Researcher: The target is a YhcH/YjgK/YiaL family protein from Bacteroidota, and the binder is a nanobody. Everything said here about structure or binding is computed, not measured. Residues are numbered sequentially along each chain as shown.

Target sequence: MILDSVDNIEFYKSFNADIYEGLQFIKNAPVDIALGEYPISANVKALVMEYETKIDNGFGYEAHKRVIDIQFPFIGKELVKYVTLDKLSAYTAYDEVKDVTFYRTTEPESEVVIGNGIYGIFFPIDAHAPQHCYSNMPEYIKKIVIKIKVT
Starting nanobody: QVQLQESGGGLVQAGGSLRLSCAASERTAGRVVRGWFRQGPGKEREFAAAIYWYRGSTYYADSVKGRFTISRDNDKNTVYLQMNSLKPDDTAVYYCAAASMSYGNSYDREDAYDYWGQGTQVTVSS

A model of the two together, with the target as the first chain:
């Protein structure tokens, strides 16, 4: 998992070209970008969504087999809980259509805050639990999620 | 859990006005989109109006556009539907609906809403 500022995206230019392309989309997106799906390239797309954070997101941890996620709140901040998959027990079968498996924690978890210029990158080995309040109060979120195919 | 309570329904003559209210039990949940749907006698439930709480954008079905106005009161966690120039065809049970998430412009679809009120009857006589 990577946690970093949109001001530092040039550091990732040589790391992974598809990640860098997704980070450029985030940095260049207008603040009033409409909700929906945006094709970027053969391997990269963006989803723009909005929601309210919750004290409990209701579904626990998720992980994806076929994509890397870059998550960036344009508006608001949220708490994302994070654990590597080897620390978790699945409570659903893998969903081939949605590319998702859901998990419950058996170990102490890490917590990160994203938004206010900070993004998170979650690889297939990174289980993440987004949409949490960081301040015990639900907050409005407008978020870009970059989906990058793993080849 | 969000609970929605409609009020303000009743009997009104054609050309009259009525104001519906929908109060939500949770202050900070189910506010991304608020909508009104209606079901007339022998008809399927249809979209009437929606408001995006945080953005303030409003949307209306063509059948009510220019006659109905949706609005919100943050302090009361309440949405309103002002219905003017009422017609007999506006006779329906009016349902308030709420969503905590939006992926796009799906405000006119029932499956985009997580919470539903019990409904309030509006009857427009000729």
């Amino acid at each position: 998992m990577i946690l970093d500022s949109v001001d530092n995206i040039e550091f990732y230019k040589s790391f992974n070209a598809d990640i860098y392309e997704g980070l450029q989309f985030i940095k260049n997106a207008p603040v009033d970008i409409a909700l929906g799906e945006y094709p970027i390239s053969a391997n990269v797309k963006a989803l723009v969504m909005e929601y309210e954070t919750k004290i409990d997101n209701g579904f626990g941890y998720e992980a994806h087999k076929r994509v890397i996620d870059i998550q960036f709140p344009f508006i608001g901040k949220e708490l994302v809980k994070y654990v590597t998959l080897d620390k978790l027990s699945a409570y659903t079968a893998y969903d081939e259509v949605k590319d998702v498996t859901f998990y419950r924690t058996t170990e102490p978890e890490s917590e990160v805050v994203i938004g206010n210029g900070i993004y998170g990158i979650f690889f297939p080995i990174d289980a993440h639990a987004p949409q949490h309040c960081y301040s015990n109060m639900p907050e409005y979120i407008k978020k870009i999620v970059i989906k990058i195919k793993v080849t | 859990q969000v609970q929605l309570q409609e009020s303000g329904g009743g009997l009104v003559q054609a050309g009259g006005s009525l104001r519906l209210s929908c109060a939500a039990s949770e202050r900070t949940a189910g506010r991304v989109v608020r909508g009104w749907f209606r079901q007339g006698p022998g008809k399927e439930r249809e979209f009437a109006a929606a408001i995006y709480w945080y953005r303030g954008s409003t949307y209306y079905a063509d059948s009510v556009k220019g006659r109905f106005t949706i609005s919100r009161d943050n302090d009361k966690n309440t949405v309103y539907l002002q219905m003017n120039s009422l017609k007999p065809d506006d006779t329906a049970v009016y349902y308030c609906a709420a969503a905590s998430m939006s992926y796009g412009n799906s405000y006119d679809r029932e499956d985009a809403y997580d919470y539903w009120g019990q409904g309030t009857q509006v009857t427009v006589s000729s």

How does the starting design sit?

Modeller: All three binder loops meet a target strand running through Glu50, Tyr51 and Glu52. In CDR3, the backbones of Ser100 and Ser102 pair with those of target Glu52 and Glu50, and Tyr103's pairs with Gly36's. Ser100 makes a further hydrogen bond to Glu52, and Met101 rests on Tyr51. In CDR2, Tyr54 hydrogen-bonds to Glu52 and lies against Tyr140, while Arg55 forms a salt bridge with Glu50. In CDR1, the backbones of Gly30 and Arg31 bond to Glu52, Val32 covers the central strand, and Thr28 touches Pro138. This is the first incumbent.

Researcher: Take p.Tyr54Arg + p.Arg55Ser, in CDR2. What happens when both of those contacts change?

Modeller: The variant ranks far lower, and the incumbent stays. The model finds no reliable placement for either new side chain. Serine carries no charge to pair with Glu50, which may contribute, but the two mutations cannot be separated.

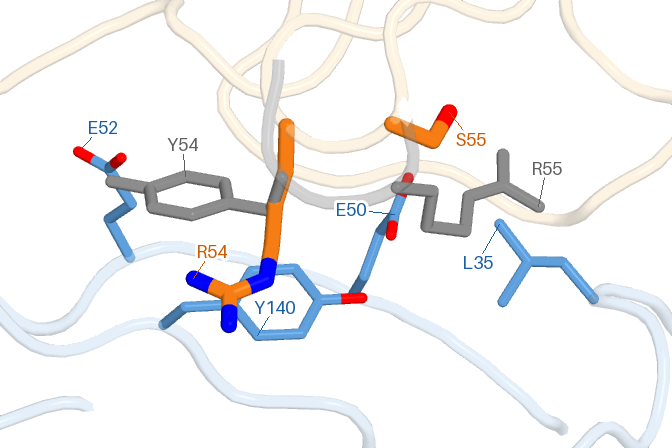
p.Tyr54Arg + p.Arg55Ser with target Leu35, Glu50, Glu52 and Tyr140; old side chains are gray, new ones orange and target residues blue. In every panel, a dashed line is a polar contact in that particular model; the description keeps to bonds found in a majority of the models.

Researcher: And p.Gly30Leu in CDR1, where glycine offers only its backbone to Glu52?

Modeller: Predicted binding is much weaker, so the incumbent holds. Leucine's position is too uncertain to read contacts from. A likely reason is bulk, since glycine has no side chain to accommodate.

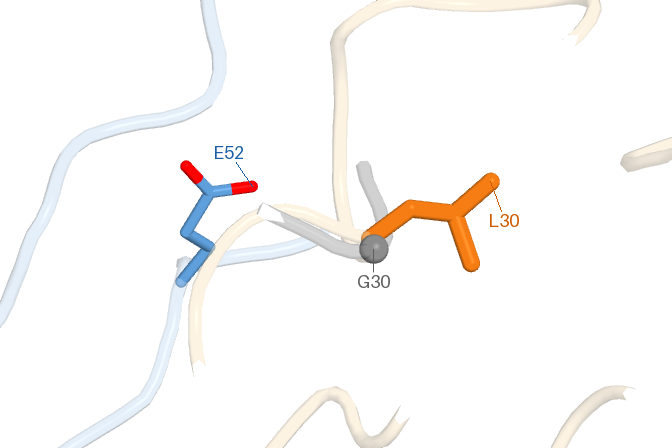
p.Gly30Leu beside target Glu52.

Researcher: Next is p.Ser100Ile + p.Gly104Ala in CDR3. Ser100 bonds to Glu52 through its backbone and again through a second hydrogen bond; Gly104 only grazes Leu35.

Modeller: This variant is disfavored by the calculation, and the incumbent is kept. Neither replacement is placed with confidence. Isoleucine lacks serine's hydroxyl, a plausible cost next to Glu52, though p.Gly104Ala may share the blame.

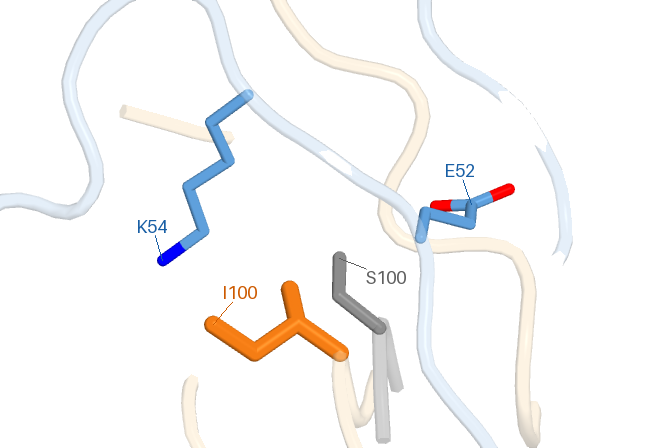
p.Ser100Ile with target Glu52 and Lys54.

Researcher: What about p.Val32Tyr? The valine packs against Glu50, Tyr51 and Glu52.

Modeller: It ranks far lower and is not carried forward. No dependable pose emerges for the tyrosine. The larger ring probably does not fit where compact valine does.

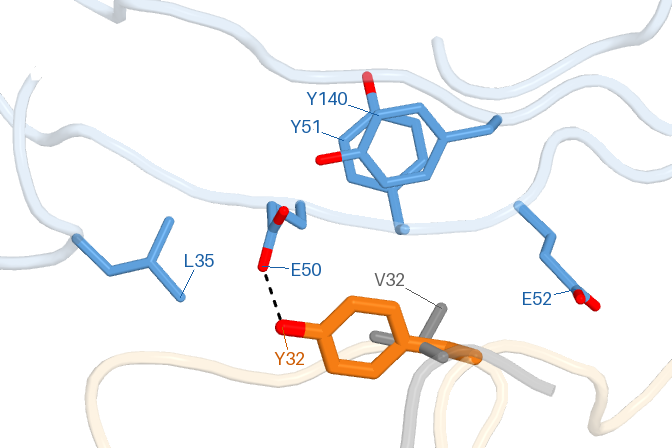
p.Val32Tyr with target Leu35, Glu50, Tyr51, Glu52 and Tyr140.

Researcher: Back to position 30 with p.Gly30Arg. Does a positive charge near Glu52 change the picture?

Modeller: Predicted binding is weaker than the incumbent's, which stays. Arginine's contacts cannot be read reliably. Its charge might be expected to suit Glu52, but the added size may outweigh that.

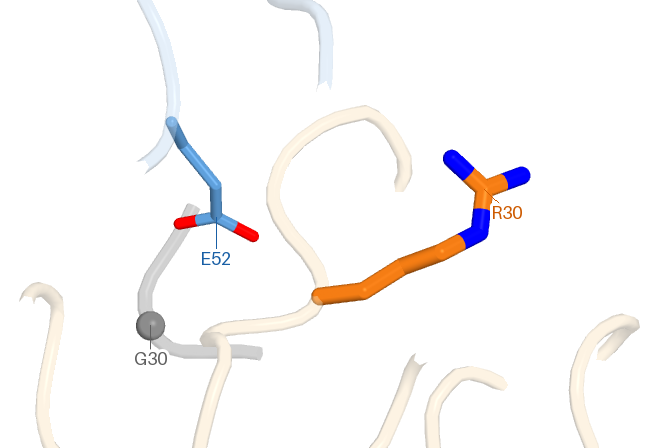
p.Gly30Arg, laid onto the earlier design's pose, beside target Glu52.

Researcher: Then p.Gly30Phe, an aromatic side chain at the same backbone contact?

Modeller: The calculation strongly disfavors it, leaving the incumbent unchanged. The phenylalanine has no trustworthy placement either. Bulk again offers the simplest explanation.

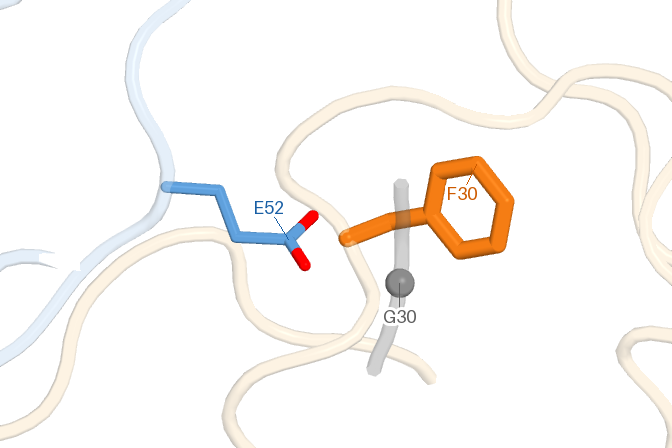
p.Gly30Phe beside target Glu52.

Researcher: In CDR2, consider p.Tyr52Gln + p.Tyr54Ala. Tyr52 lightly brushes Glu50, while Tyr54 has its hydrogen bond to Glu52 and its contact with Tyr140.

Modeller: That variant ranks far below the incumbent, which remains in place. Both new residues are poorly defined in the model. Alanine can supply neither the ring nor the hydroxyl of Tyr54, a likely loss, although the glutamine changes at the same time.

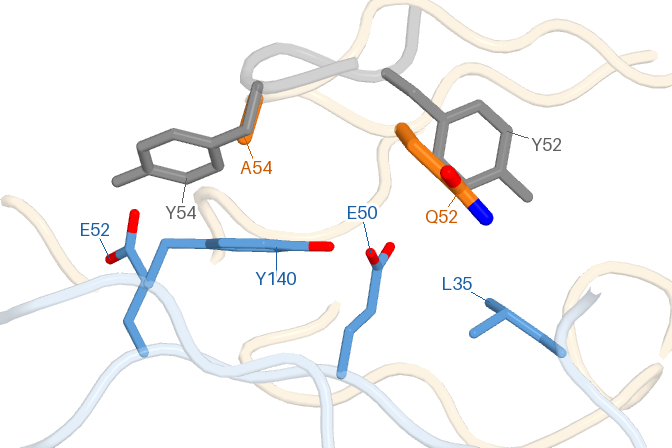
p.Tyr52Gln + p.Tyr54Ala with target Leu35, Glu50, Glu52 and Tyr140.

Researcher: How does p.Ser102Phe fare? The serine's backbone pairs with that of Glu50, and its side chain is small.

Modeller: Predicted binding drops by a large margin, and the incumbent stands. The phenylalanine cannot be placed with confidence. A large apolar ring probably suits this tight, backbone-paired spot beside an acidic residue poorly.

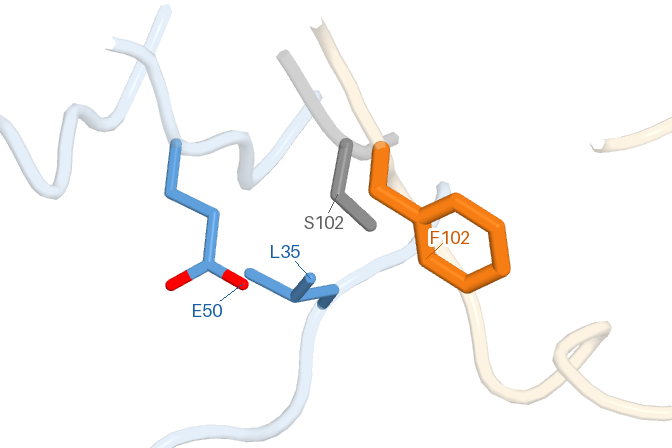
p.Ser102Phe with target Leu35 and Glu50.

Researcher: Now p.Thr28Arg + p.Ser100Thr, pairing a CDR1 mutation near Pro138 with a CDR3 mutation at Glu52.

Modeller: The variant ranks higher and becomes the new incumbent. Arg28 sits loosely near Glu52, Met137 and Pro138. Thr100 keeps the backbone pairing with Glu52, though the second hydrogen bond is no longer seen, and Arg55 now also packs against Leu35. Arginine's positive charge near Glu52 may help, but the gain belongs to the pair.

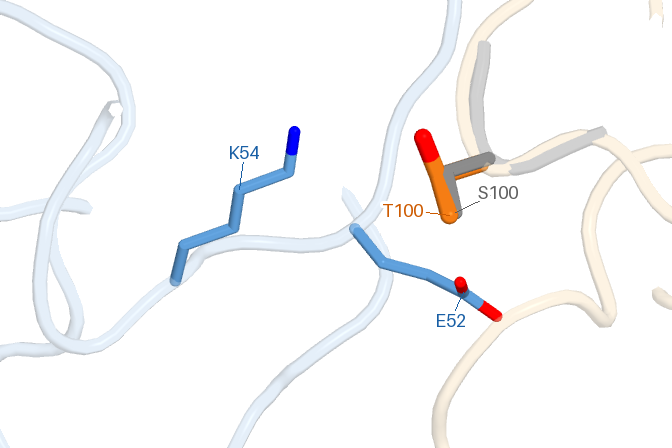
p.Ser100Thr with target Glu52 and Lys54.

Researcher: On that background, what does p.Tyr52Arg + p.Tyr54His do? Tyr52 lightly touches Leu35 and Glu50; Tyr54 still contacts Glu52 and Tyr140.

Modeller: It is strongly disfavored by the calculation, so the incumbent carries on. Neither side chain settles into a believable position. The contacts do not explain the result or say which mutation matters more.

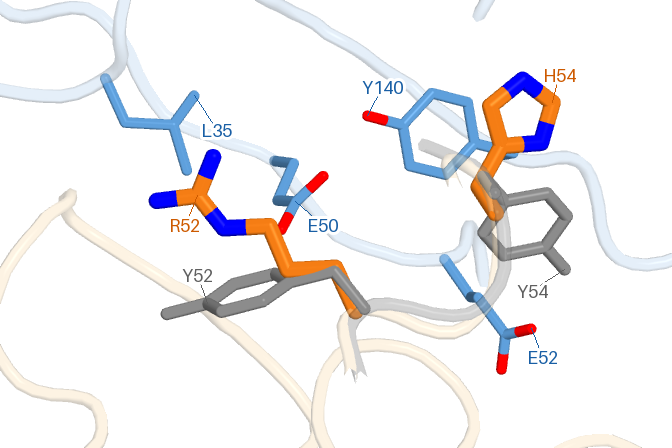
p.Tyr52Arg + p.Tyr54His with target Leu35, Glu50, Glu52 and Tyr140.

Researcher: Suppose Tyr52 is kept and the variant is p.Tyr54His + p.Gly104Glu, with Gly104 only grazing Leu35?

Modeller: Predicted binding is weaker, and the incumbent is retained. Here the contacts are readable: His54 still packs on Tyr140 but loses the hydrogen bond to Glu52, Glu104 lies loosely near Leu35 and Gly36, and Arg55 loses Leu35. The missing Glu52 bond is a reasonable suspect, with p.Gly104Glu a possible contributor.

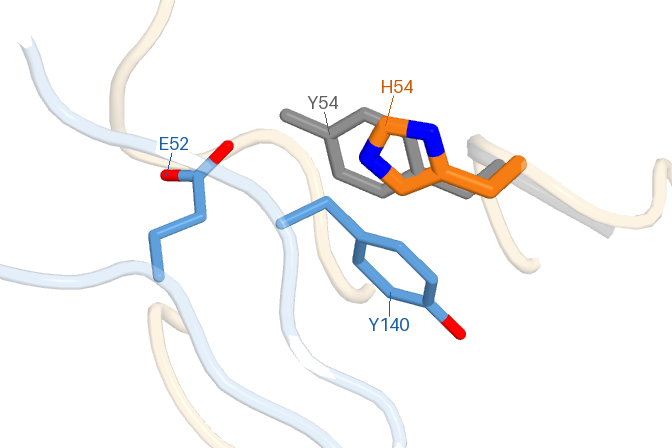
p.Tyr54His with target Glu52 and Tyr140.

Researcher: Try p.Arg28Ser + p.Tyr103Ser. Arg28 has its loose contacts near Pro138, while Tyr103 packs on Met49 and pairs with Gly36 through its backbone.

Modeller: This one ranks lower than the incumbent, which stays. Ser28 has no lasting contact with the target. Ser103 preserves the backbone pairing but not the packing on Met49, as expected from such a small side chain. Either loss could matter.

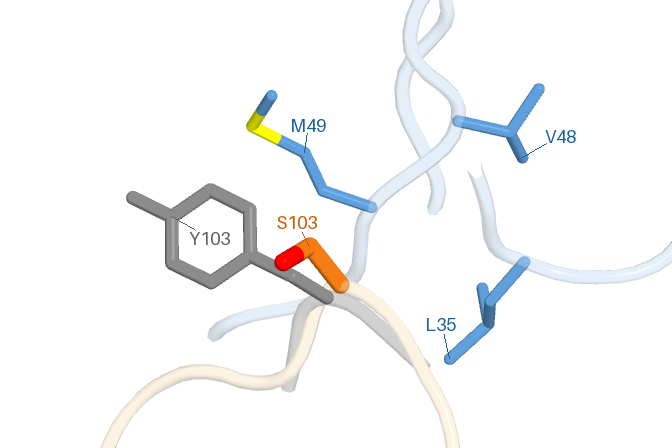
p.Tyr103Ser with target Leu35, Val48 and Met49.

Researcher: What of p.Ala29Arg + p.Tyr54Met? Ala29 makes slight contact with Glu52, and Tyr54 has its usual two partners.

Modeller: Predicted binding is much weaker, so nothing is carried forward. The model gives no reliable view of either replacement. Methionine cannot hydrogen-bond to Glu52 as tyrosine does, which may account for part of the drop; the share due to p.Ala29Arg is unknown.

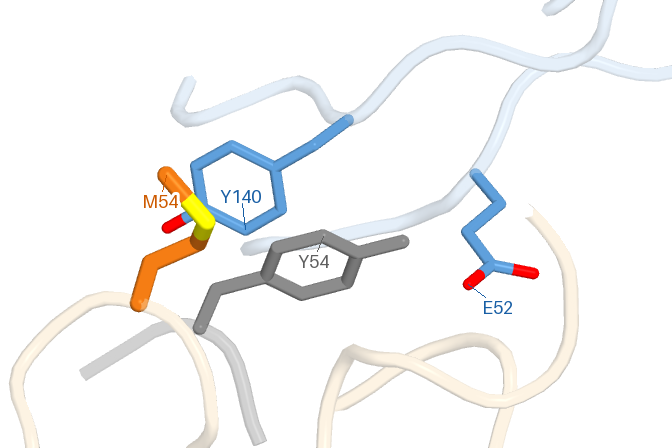
p.Tyr54Met with target Glu52 and Tyr140.

Researcher: Position 102 again, with p.Ser102Ile: apolar, but not aromatic.

Modeller: The variant falls far below the incumbent, which keeps its place. Isoleucine's pose is unreliable. Like phenylalanine, it is bulkier and less polar than serine, and either property could be the problem beside Glu50.

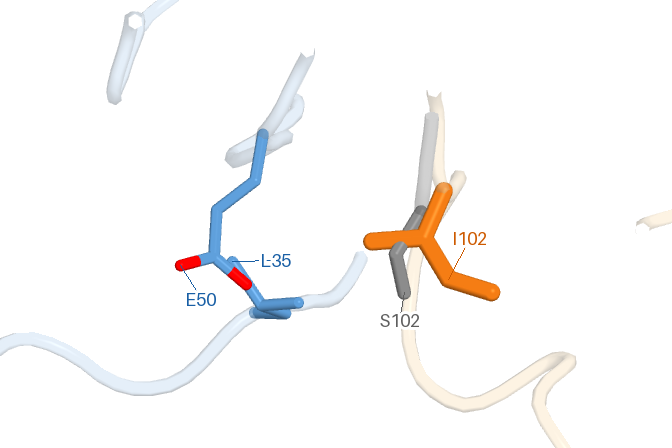
p.Ser102Ile with target Leu35 and Glu50.

Researcher: And p.Arg31Tyr + p.Tyr54Phe? Arg31 reaches Glu52 through its backbone, and the second mutation removes only a hydroxyl from Tyr54.

Modeller: The calculation disfavors this variant by a wide margin, and the incumbent remains. No contacts can be assigned confidently. Losing the hydroxyl that can bond to Glu52 is a plausible cause, but p.Arg31Tyr is not ruled out.

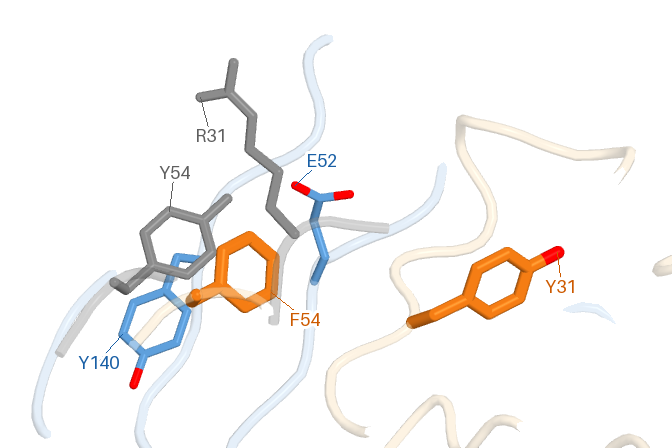
p.Arg31Tyr + p.Tyr54Phe with target Glu52 and Tyr140.

Researcher: Consider p.Tyr52Phe + p.Arg55Leu. This removes Tyr52's hydroxyl and replaces Arg55, which has both a salt bridge with Glu50 and packing on Leu35.

Modeller: It ranks far higher and is the new incumbent. Phe52 packs on Leu35, Leu55 packs on Leu35 and Glu50, and Met101 adds contact with Met49. The salt bridge is gone, yet a more apolar surface around Leu35 seems to compensate. The mutations arrive together, so neither earns sole credit.

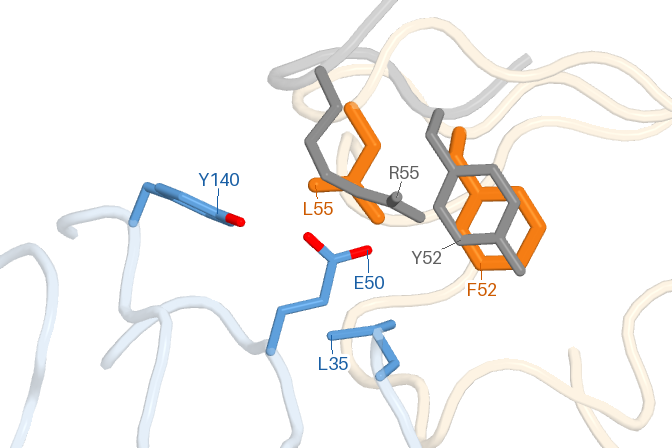
p.Tyr52Phe + p.Arg55Leu with target Leu35, Glu50 and Tyr140.

Researcher: With that background, what does p.Ala29Leu do to alanine's slight contact with Glu52?

Modeller: Predicted binding is stronger, and this variant takes over as the incumbent. Leu29 packs on Lys54 and Pro138, and Val32 gains a backbone hydrogen bond to Glu52. The longer apolar side chain probably covers more of the target than alanine can.

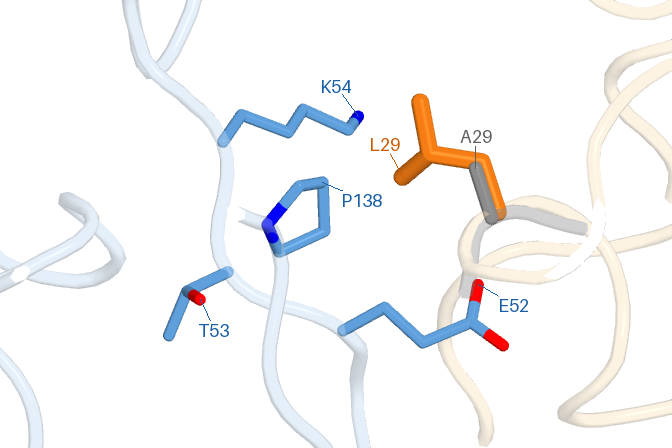
p.Ala29Leu with target Glu52, Thr53, Lys54 and Pro138.

Researcher: What about p.Val32Trp, given that valine now has that backbone bond as well as its strand packing?

Modeller: The variant ranks far lower, and the incumbent is unchanged. Tryptophan finds no dependable position. As with tyrosine here, excess size is the likeliest reason.

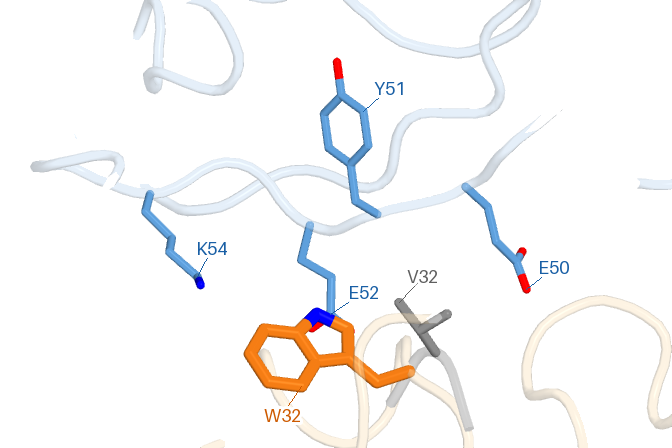
p.Val32Trp, laid onto the earlier design's pose, with target Glu50, Tyr51, Glu52 and Lys54.

Researcher: Which design is best overall?

Modeller: The p.Ala29Leu variant, which also carries p.Thr28Arg, p.Ser100Thr, p.Tyr52Phe and p.Arg55Leu. It ranks far above the starting design, and its interface is modelled with confidence. Thr100 now also contacts Lys54, including a hydrogen bond.

Final nanobody: QVQLQESGGGLVQAGGSLRLSCAASERRLGRVVRGWFRQGPGKEREFAAAIFWYLGSTYYADSVKGRFTISRDNDKNTVYLQMNSLKPDDTAVYYCAAATMSYGNSYDREDAYDYWGQGTQVTVSS

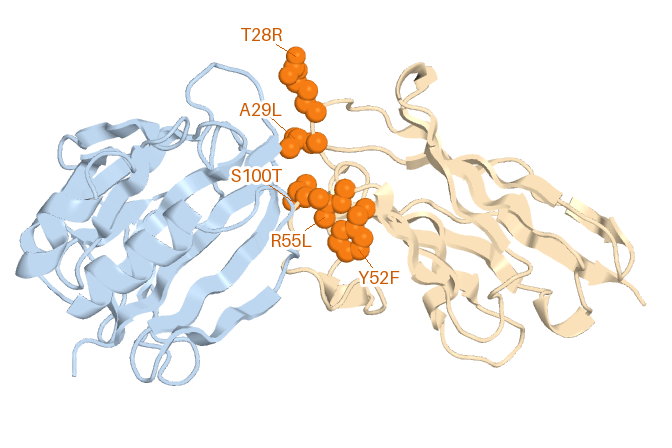
The whole final complex, with the target pale blue, the binder pale orange and the side chains that differ from the start as orange spheres.

Researcher: So what does this target want from a binder?

Modeller: The predictions favor a CDR3 that pairs its backbone with target Glu50, Glu52 and Gly36. Position 102 wants to stay small: serine outranks both phenylalanine and isoleucine. At 100, threonine appears in a better variant and isoleucine in a worse one, which hints at a hydroxyl, though each comes with a second mutation. Tyr103 is best kept for its packing on Met49, with similar doubt.

In CDR1, glycine at 30 and valine at 32 are the clearest cases, because every larger replacement tried there, each alone, ranks lower. Leucine at 29 is favored on its own for covering Lys54 and Pro138. Arginine at 28 looks useful, but is never isolated.

In CDR2, the predictions favor keeping Tyr54, which both hydrogen-bonds to Glu52 and packs on Tyr140. Arginine, alanine, histidine, methionine and phenylalanine all sit in lower-ranked variants, though always beside another mutation. Positions 52 and 55 favor phenylalanine and leucine as a pair, forming an apolar patch over Leu35.

The main things to avoid are bulk at 30, 32 and 102, and giving up Tyr54's paired contacts. Nor is charge matching a sure guide: arginine at 30 ranks lower despite nearby Glu52, and the favored CDR2 pair gives up a salt bridge to Glu50.